Minibinder variants against a bacterial YprB ribonuclease H-like domain-containing protein

Target sequence: MLERTFLHIPGVGATTERSLWQQGCENWDHLLADADRFTYGAVERDVMYEVIRRSRSALSEGRAAFFRYGLGMRESWRAFPEFRHRCVYLDIETDGGQTGASITTIGLYDGSEYTCLVKGKDLDRFPEIISRYGYIVTFFGAGFDIPMIQKRFKGLMLDQLHLDLCPTLRRLGYRGGLKKIERQLGIARGADTDGLDGLDAIRLWRRYTTLGDDGALDTLVAYNREDVVNMERLAEIAYDGLRTQTLLA

Starting binder, 67 residues: DQAIKEQLIEFMEIMLDQLEDNPPGHEEEIAALKAEYDAQAPDPDVSVAELRETHAKVFFLYYKLRK

In silico complex, binder last:
Amino acid sequence: MLERTFLHIPGVGATTERSLWQQGCENWDHLLADADRFTYGAVERDVMYEVIRRSRSALSEGRAAFFRYGLGMRESWRAFPEFRHRCVYLDIETDGGQTGASITTIGLYDGSEYTCLVKGKDLDRFPEIISRYGYIVTFFGAGFDIPMIQKRFKGLMLDQLHLDLCPTLRRLGYRGGLKKIERQLGIARGADTDGLDGLDAIRLWRRYTTLGDDGALDTLVAYNREDVVNMERLAEIAYDGLRTQTLLA
Amino acid sequence: DQAIKEQLIEFMEIMLDQLEDNPPGHEEEIAALKAEYDAQAPDPDVSVAELRETHAKVFFLYYKLRK
Repeated sequence: MLERTFLHIPGVGATTERSLWQQGCENWDHLLADADRFTYGAVERDVMYEVIRRSRSALSEGRAAFFRYGLGMRESWRAFPEFRHRCVYLDIETDGGQTGASITTIGLYDGSEYTCLVKGKDLDRFPEIISRYGYIVTFFGAGFDIPMIQKRFKGLMLDQLHLDLCPTLRRLGYRGGLKKIERQLGIARGADTDGLDGLDAIRLWRRYTTLGDDGALDTLVAYNREDVVNMERLAEIAYDGLRTQTLLA
Repeated sequence: DQAIKEQLIEFMEIMLDQLEDNPPGHEEEIAALKAEYDAQAPDPDVSVAELRETHAKVFFLYYKLRK
């Protein structure tokens, strides 16, 4: 979808983008070949060429921040296939507090490996680890996970592309919590983490810290792992659904 | 700022939808916050301060009960 995108060009919105496709300008290569074949509102031809050439350069060099700022949060889904090889699925757990100190775990899944950073062990590795990725996937991370992380790591710059699955799946008609949406889409969970909620996560953390219950920590980590692993399938569904909706509009 | 109001309203709607999926025992508290949200969200004269206050209550419950 990314190379079919024009709405990141200043003065080009969704209406102009769709008009370009209808005129036979289906991708960046078609525009670069002869922009004079097409109409695109009041935007100057040289601006169209400049932004698309910069977009191809940014894509070939893996410059996620260029697309973060050009697409915004609402349209970051367009770049998911092109940046999937540098993608991390992220979910936090908390002790129920609202401070940066309240983060108990940060789960990170990159499509192959799961890493869980734990408060009092290795949580401080997060800034270095997250810097390796150009694309972040969350469920309501814009309203929960990211603000909490920024409270914990003051001054941390998060300029990655960000697919927030919660508002994204709502655009496709999937509302509610992660477990409800998974059931609607037929996504199974492991039996050992089935039925855990935020209160269960808080209770497991308390057992770990107050009773030395290492099994409680293992359960908390398994719970977090299931959430981030399932986000990969949800991201695929969200991308395919929005691509279809956008091309058929 | 109208953009701030719209973000607060959107985030509260998302959190309240998720809270409806949570276990029994919080129905009255959720219903009270839902009623507060329903009065504020369509009101063009609602202040940012009023929305922030309601958002803080919804967010506090959301932290405890999410997923």

The site has a hydrophobic patch formed by target Phe140, Phe144 and Met148. Around it lie acidic Asp91, Glu93 and Asp145, basic Arg170, Arg175 and Lys180, and the stretches containing Gln98 and Leu199. The binder meets this surface with helix 1, helix 3 and its C-terminal residue. Below, residues numbered up to 67 are the binder's and all higher numbers are the target's. The structures and binding effects described here are all computed, and none has been measured.

1. The first mutant applies E10R/Y62P/K64T to the start. Tyr62 in helix 3 rests on target Phe140 and Phe144, while Glu10 only grazes Pro167 and Lys64 brushes Gly198, Leu199 and Ile202. The edits are predicted to weaken binding greatly, and the start remains the running best. No reliable bound structure emerges. Proline is the likeliest cause, since it removes an aromatic ring and disrupts a helix, but its effect is not isolated.

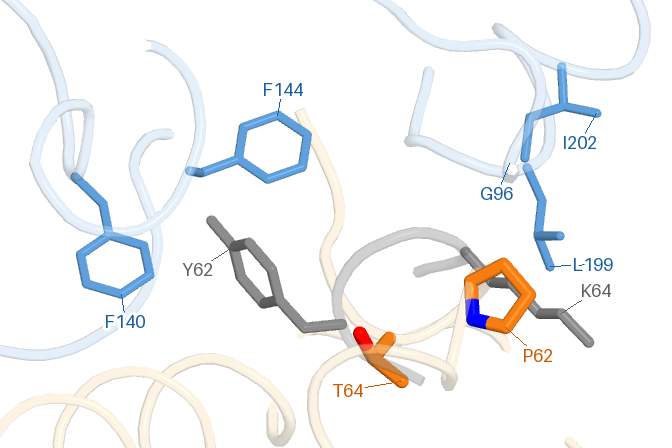
Y62P/K64T laid onto the earlier pose near target Phe140, Phe144 and Leu199, with old side chains gray, new ones orange and target residues blue. The close-ups each come from a single predicted structure, whose polar contacts are dashed; some don't hold up in repeat predictions, and the text doesn't count them.

2. F11M/Q18S alters helix 1, where Phe11 lies against target Phe140, Ala142 and Gly143, and Gln18 against Gly177. Predicted binding weakens, so neither edit is kept. The binder cannot be placed with confidence. A flexible methionine may cover this surface less well than a ring, or serine may be too short to reach Gly177.

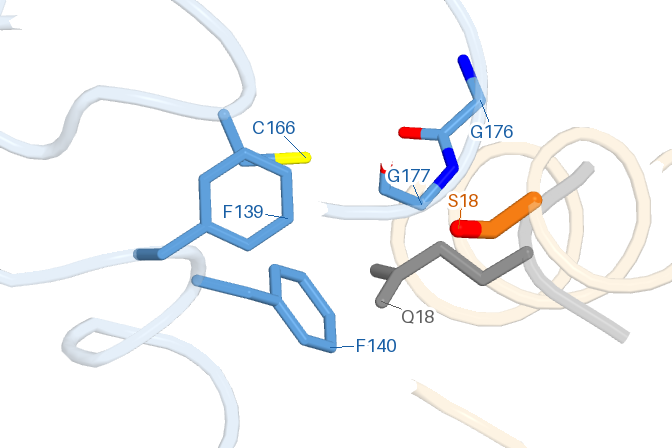
Q18S beside target Cys166, Gly176 and Gly177.

3. Y63M/K67H changes the C-terminal end. Tyr63 contacts target Gln98, Phe144 and Met148, while Lys67 forms salt bridges with Asp91, Glu93 and Asp227 and touches Tyr223. This mutant is predicted to strengthen binding and becomes the running best. Met63 retains the tyrosine's partners and adds Thr94 and Gly97. His67 hydrogen-bonds to Glu93 and leans on Asp197, while binder Glu13 loses its bridge to Arg175. Methionine may fit the recess better, and the lysine may be dispensable because binder Arg66 pairs with Asp91 and Glu93.

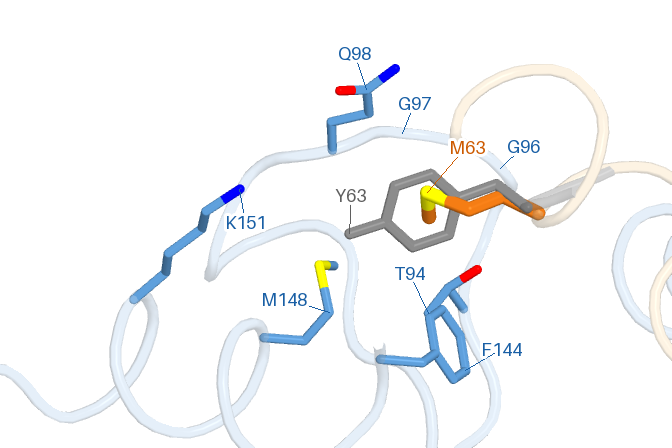
Y63M among target Thr94, Gly97, Gln98, Phe144 and Met148.

4. A56L/R66L puts two leucines into helix 3. Ala56 scarcely reaches target Gln98, whereas Arg66 bridges to Asp91 and Glu93, hydrogen-bonds to the Ile92 backbone, lies on Phe144 and makes a main-chain bond with Gly198. Binding is predicted to weaken sharply, and the pair is dropped. There is no dependable pose to inspect, but the target's acids probably lose their positive partner. Bulk at position 56 could also contribute.

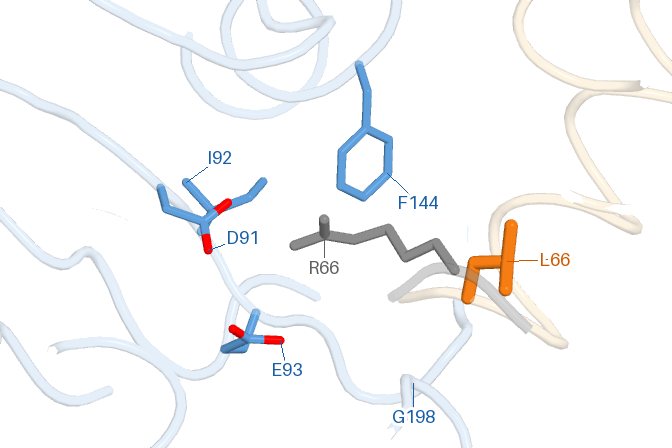
R66L near target Asp91, Ile92, Glu93 and Phe144.

5. In M15I/D17N/Q18L, all in helix 1, the original Met15 touches target Phe140, Asp17 pairs with Arg170 and Arg175, and Gln18 sits against Gly176 and Gly177. The prediction is much weaker binding, leaving the running best unchanged. The bound arrangement is uncertain. Removing a negative charge opposite the arginines is a plausible cost, as is placing a β-branched isoleucine in the helix.

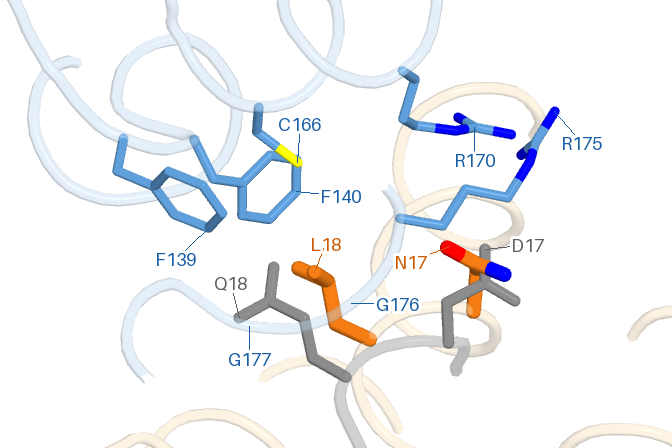
D17N/Q18L with target Arg170, Arg175, Gly176 and Gly177.

6. A56Y/R66K returns to Ala56, at the edge of target Gln98, and Arg66, the partner of Asp91, Glu93 and the Ile92 backbone. These edits are predicted to weaken binding greatly and are discarded. Tyr56 settles against Gln98. Lys66 keeps the Phe144 contact and the main-chain bond to Gly198, but loses the salt bridges and the Ile92 bond. A positive charge apparently has to reach the acids to help, although a large residue at 56 again clouds the reading.

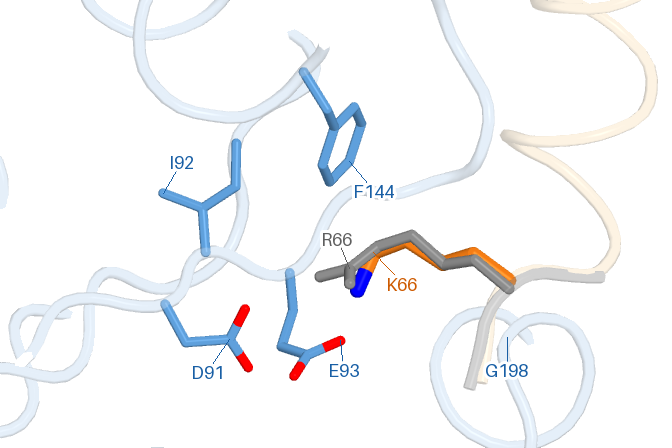
R66K with target Asp91, Glu93, Phe144 and Gly198.

7. M63A/R66I/H67K replaces Met63, which spans target Thr94, Gly97, Gln98, Phe144 and Met148, together with the acid-binding Arg66 and the His67 that touches Glu93 and Asp197. The combination is predicted to strengthen binding greatly, making it the running best. Ala63 touches only Phe144, and Ile66 keeps just the main-chain bond to Gly198. Lys67 now bridges to Asp91 and Asp145, hydrogen-bonds to the Ile92 backbone and lies along Phe144. Binder Phe59 also gains Met148, and Leu65 a main-chain bond to Gly198. Lysine seems to inherit the arginine's role, perhaps given room by its smaller neighbours, which would explain why losing Arg66 is tolerable here.

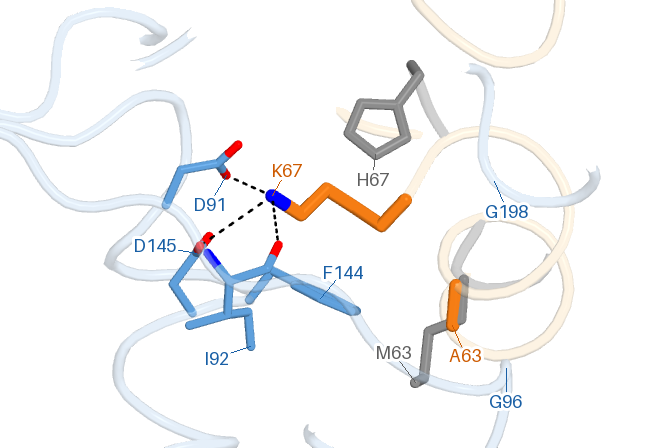
M63A/H67K near target Asp91, Ile92, Phe144 and Asp145, with the old binder laid onto the new pose.

8. E13W/Q18N/F59M involves both contacting helices. Glu13 pairs with target Arg170, Gln18 meets Gly176 and Gly177, and Phe59 covers Gln98, Phe144 and Met148. Modelled binding weakens substantially, and the mutant is set aside. Trp13 rests on Arg170 without a salt bridge, Asn18 adds a hydrogen bond to that arginine, and Met59 no longer reaches Met148. Binder Ile14 also loses Cys166. The missing charge pair may matter most, though the edits cannot be separated.

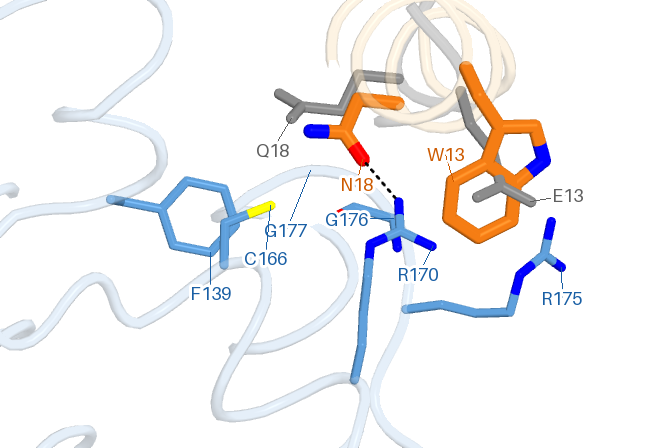
E13W/Q18N beside target Arg170, Gly176 and Gly177.

9. K64R/K67Y exchanges Lys64, whose main chain bonds to target Leu199, and Lys67, which engages Asp91, Asp145, Ile92 and Phe144. It is predicted to weaken binding, so both lysines stay. Arg64 makes only glancing contacts. Tyr67 lies against Phe144 and hydrogen-bonds to Asp145 and the Phe139 backbone, but these neutral interactions probably cannot repay the lost salt bridges.

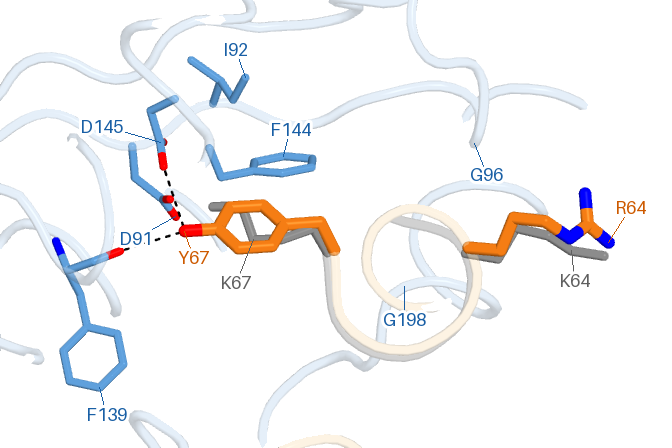
K64R/K67Y with target Asp91, Phe139, Phe144 and Asp145.

10. F60Y/K64H/K67I edits Phe60, which rests on target Gln98, along with the same lysines at Leu199 and the acidic pocket. Computed binding weakens, and the running best stands. Tyr60 still touches Gln98, and His64 bonds to the Gly96 backbone. Ile67 retains only Phe144, while binder Ile66 loses its Gly198 bond. As with tyrosine, leaving the acids unpaired is the likely cost.

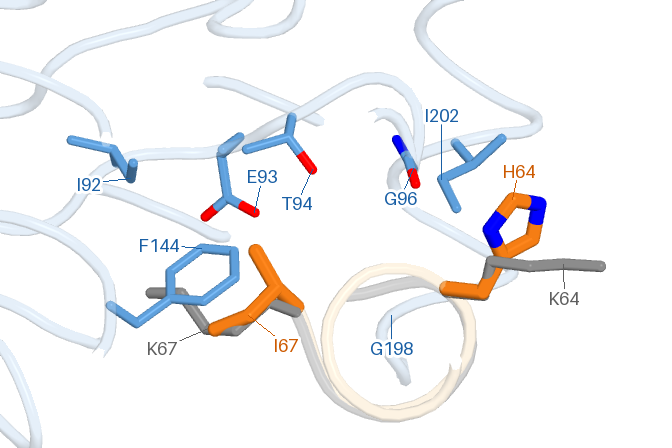
K64H/K67I near target Ile92, Gly96, Phe144 and Gly198.

11. P24H/A39V/F60A is spread across the binder. Pro24 in a loop and Ala39 in helix 2 have no lasting target contact, while Phe60 lies on Gln98. The edits are predicted to strengthen binding, and all three pass into the running best. His24 hydrogen-bonds to target Asp197 and touches Leu199, Val39 stays off the interface, and Ala60 hardly reaches Gln98. Binder Lys67 adds packing against Ile92, although Lys64 and Leu65 lose their main-chain bonds to the target. The new loop contact is a plausible source of the gain, but is not tested alone.

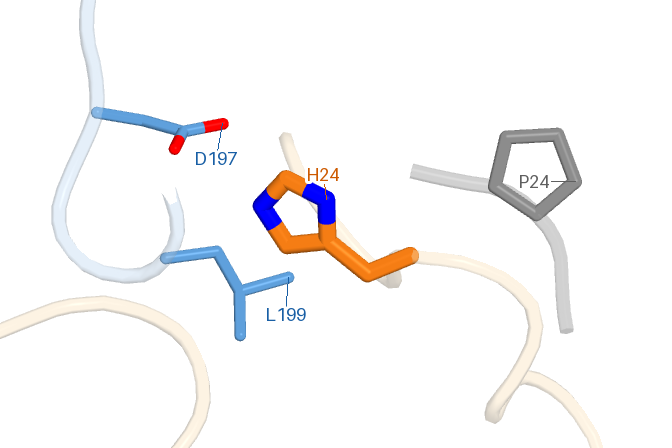
P24H beside target Asp197 and Leu199, with the old binder laid onto the new pose.

12. I14L/M15R/K64R changes Ile14, seated among target Phe140, Cys166, Pro167 and Arg170, Met15 on Phe140, and Lys64, now only skimming Gly96, Leu199 and Ile202. Weaker binding is predicted, and the edits are not retained. Leu14 keeps the same partners, Arg15 adds a bond to the Gly143 backbone, and Arg64 remains peripheral. These contacts do not explain the decline, though losses elsewhere, including binder Phe59 against Met148 and Lys67 against Ile92, suggest a shifted fit.

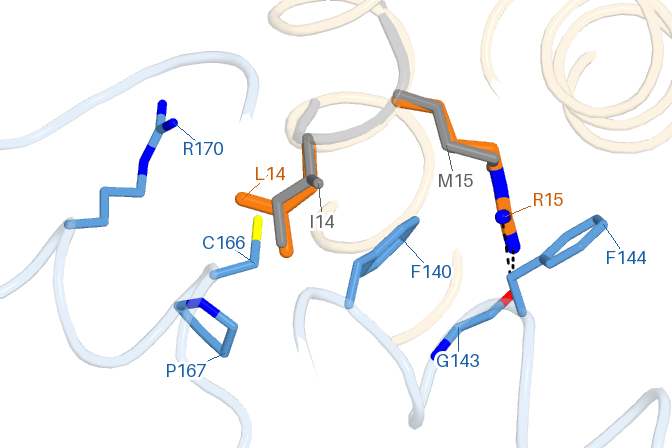
I14L/M15R among target Phe140, Gly143, Cys166 and Arg170.

13. D21F/K64I/I66W replaces Asp21, the helix 1 partner of target Lys180, the peripheral Lys64, and Ile66, whose main chain bonds to Gly198. This set is predicted to weaken binding and is left behind. Phe21 lies against Lys180 without a salt bridge, Ile64 makes a main-chain bond to Leu199, and Trp66 trades the Gly198 bond for contact with Gly177. The added bulk seems a poor substitute for the polar interactions it displaces.

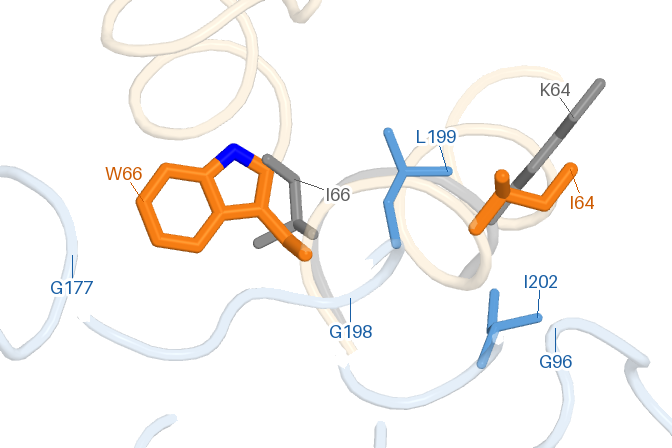
K64I/I66W near target Gly177, Gly198 and Leu199.

14. Q18H/Y62V acts on Gln18, next to target Gly176 and Gly177, and Tyr62, which spans Phe140 and Phe144. Binding is expected to weaken, so the running best holds. His18 preserves the glycine contacts and adds a bond to the Gly176 backbone, but Val62 reaches only Phe144. Together with the earlier proline mutant, this suggests that position 62 benefits from a large ring on a stable helix.

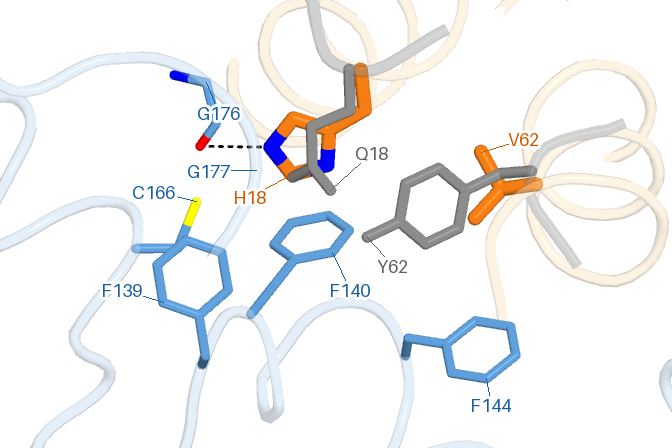
Q18H/Y62V with target Phe140, Phe144, Gly176 and Gly177.

15. F59I/A60R/K64I lies within helix 3. Phe59 contacts target Gln98, Phe144 and Met148, while Ala60 and Lys64 only brush the surface. Predicted binding is essentially unchanged, and the running best is not replaced. Ile59 keeps Gln98 and Phe144 but loses Met148, Arg60 stays marginal, and Ile64 touches Gly96 and makes a main-chain bond to Leu199. Either these positions are tolerant, or small gains and losses cancel.

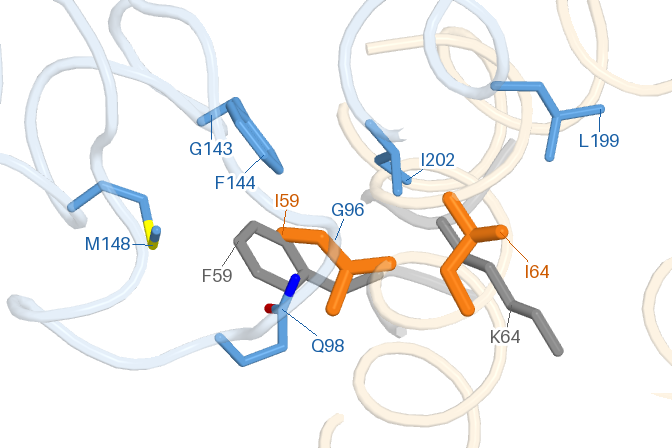
F59I/K64I beside target Gly96, Gln98, Phe144, Met148 and Leu199.

16. I14S/A63N/K67L alters Ile14 in its seat between target Phe140, Cys166, Pro167 and Arg170, Ala63 on Phe144, and Lys67 at Asp91 and Asp145. The mutant is predicted to weaken binding severely and is not carried forward. Ser14 keeps Phe140 and bonds to Arg170, Asn63 bonds to Thr94 and the Gly96 and Gly97 backbones, and Leu67 touches only Phe144. Binder Glu13 also loses its bridge to Arg170. The new hydrogen bonds probably fall short of replacing the hydrophobic packing and charge pairs.

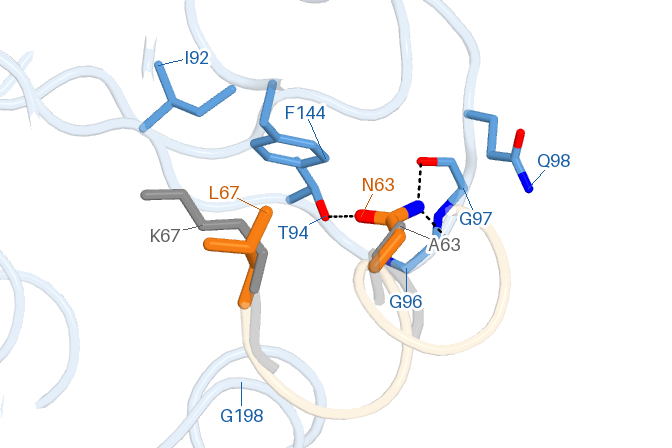
A63N/K67L near target Thr94, Gly96, Gly97 and Phe144.

The best design overall is mutant 11, which differs from the start by P24H/A39V/F60A/Y63A/R66I. It is predicted to bind far more strongly than the start, with a confidently modelled interface.

Final sequence: DQAIKEQLIEFMEIMLDQLEDNPHGHEEEIAALKAEYDVQAPDPDVSVAELRETHAKVFALYAKLIK

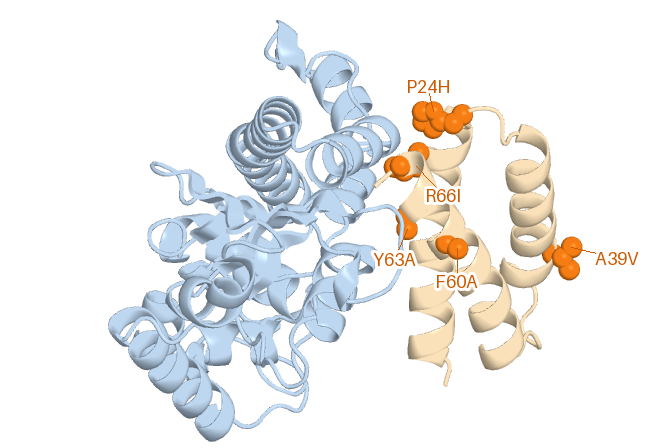
The whole final complex, with the target pale blue, the binder pale orange and side chains that differ from the start as orange spheres.

The predictions favor a binder that delivers a positive side chain to the acidic pocket around target Asp91 and the Ile92 backbone. Arg66 can do this, but the preferred arrangement is Lys67 accompanied by Ala63 and Ile66. They also favor hydrophobic cover for target Phe140 and Phe144, supplied by aromatic Phe11 and Tyr62, aliphatic Ile14, Met15 and a nonpolar residue at 59. Along helix 1, acidic Glu13, Asp17 and Asp21 complement target Arg170, Arg175 and Lys180, with Gln18 against the neighbouring glycines. His24 extends the interface to Asp197 and joins Leu65 on Leu199. Binder positions 60 and 64 appear the most open to variation.

Predicted binding suffers in mutants that leave the acidic pocket unpaired, neutralize the helix 1 acids, shrink the side chains at 14 or 62, or put proline in helix 3. Bulk at 56 is also suspect, and extra hydrogen bonds do not reliably offset such losses. Because every mutant combines edits, these preferences for individual positions remain inferences.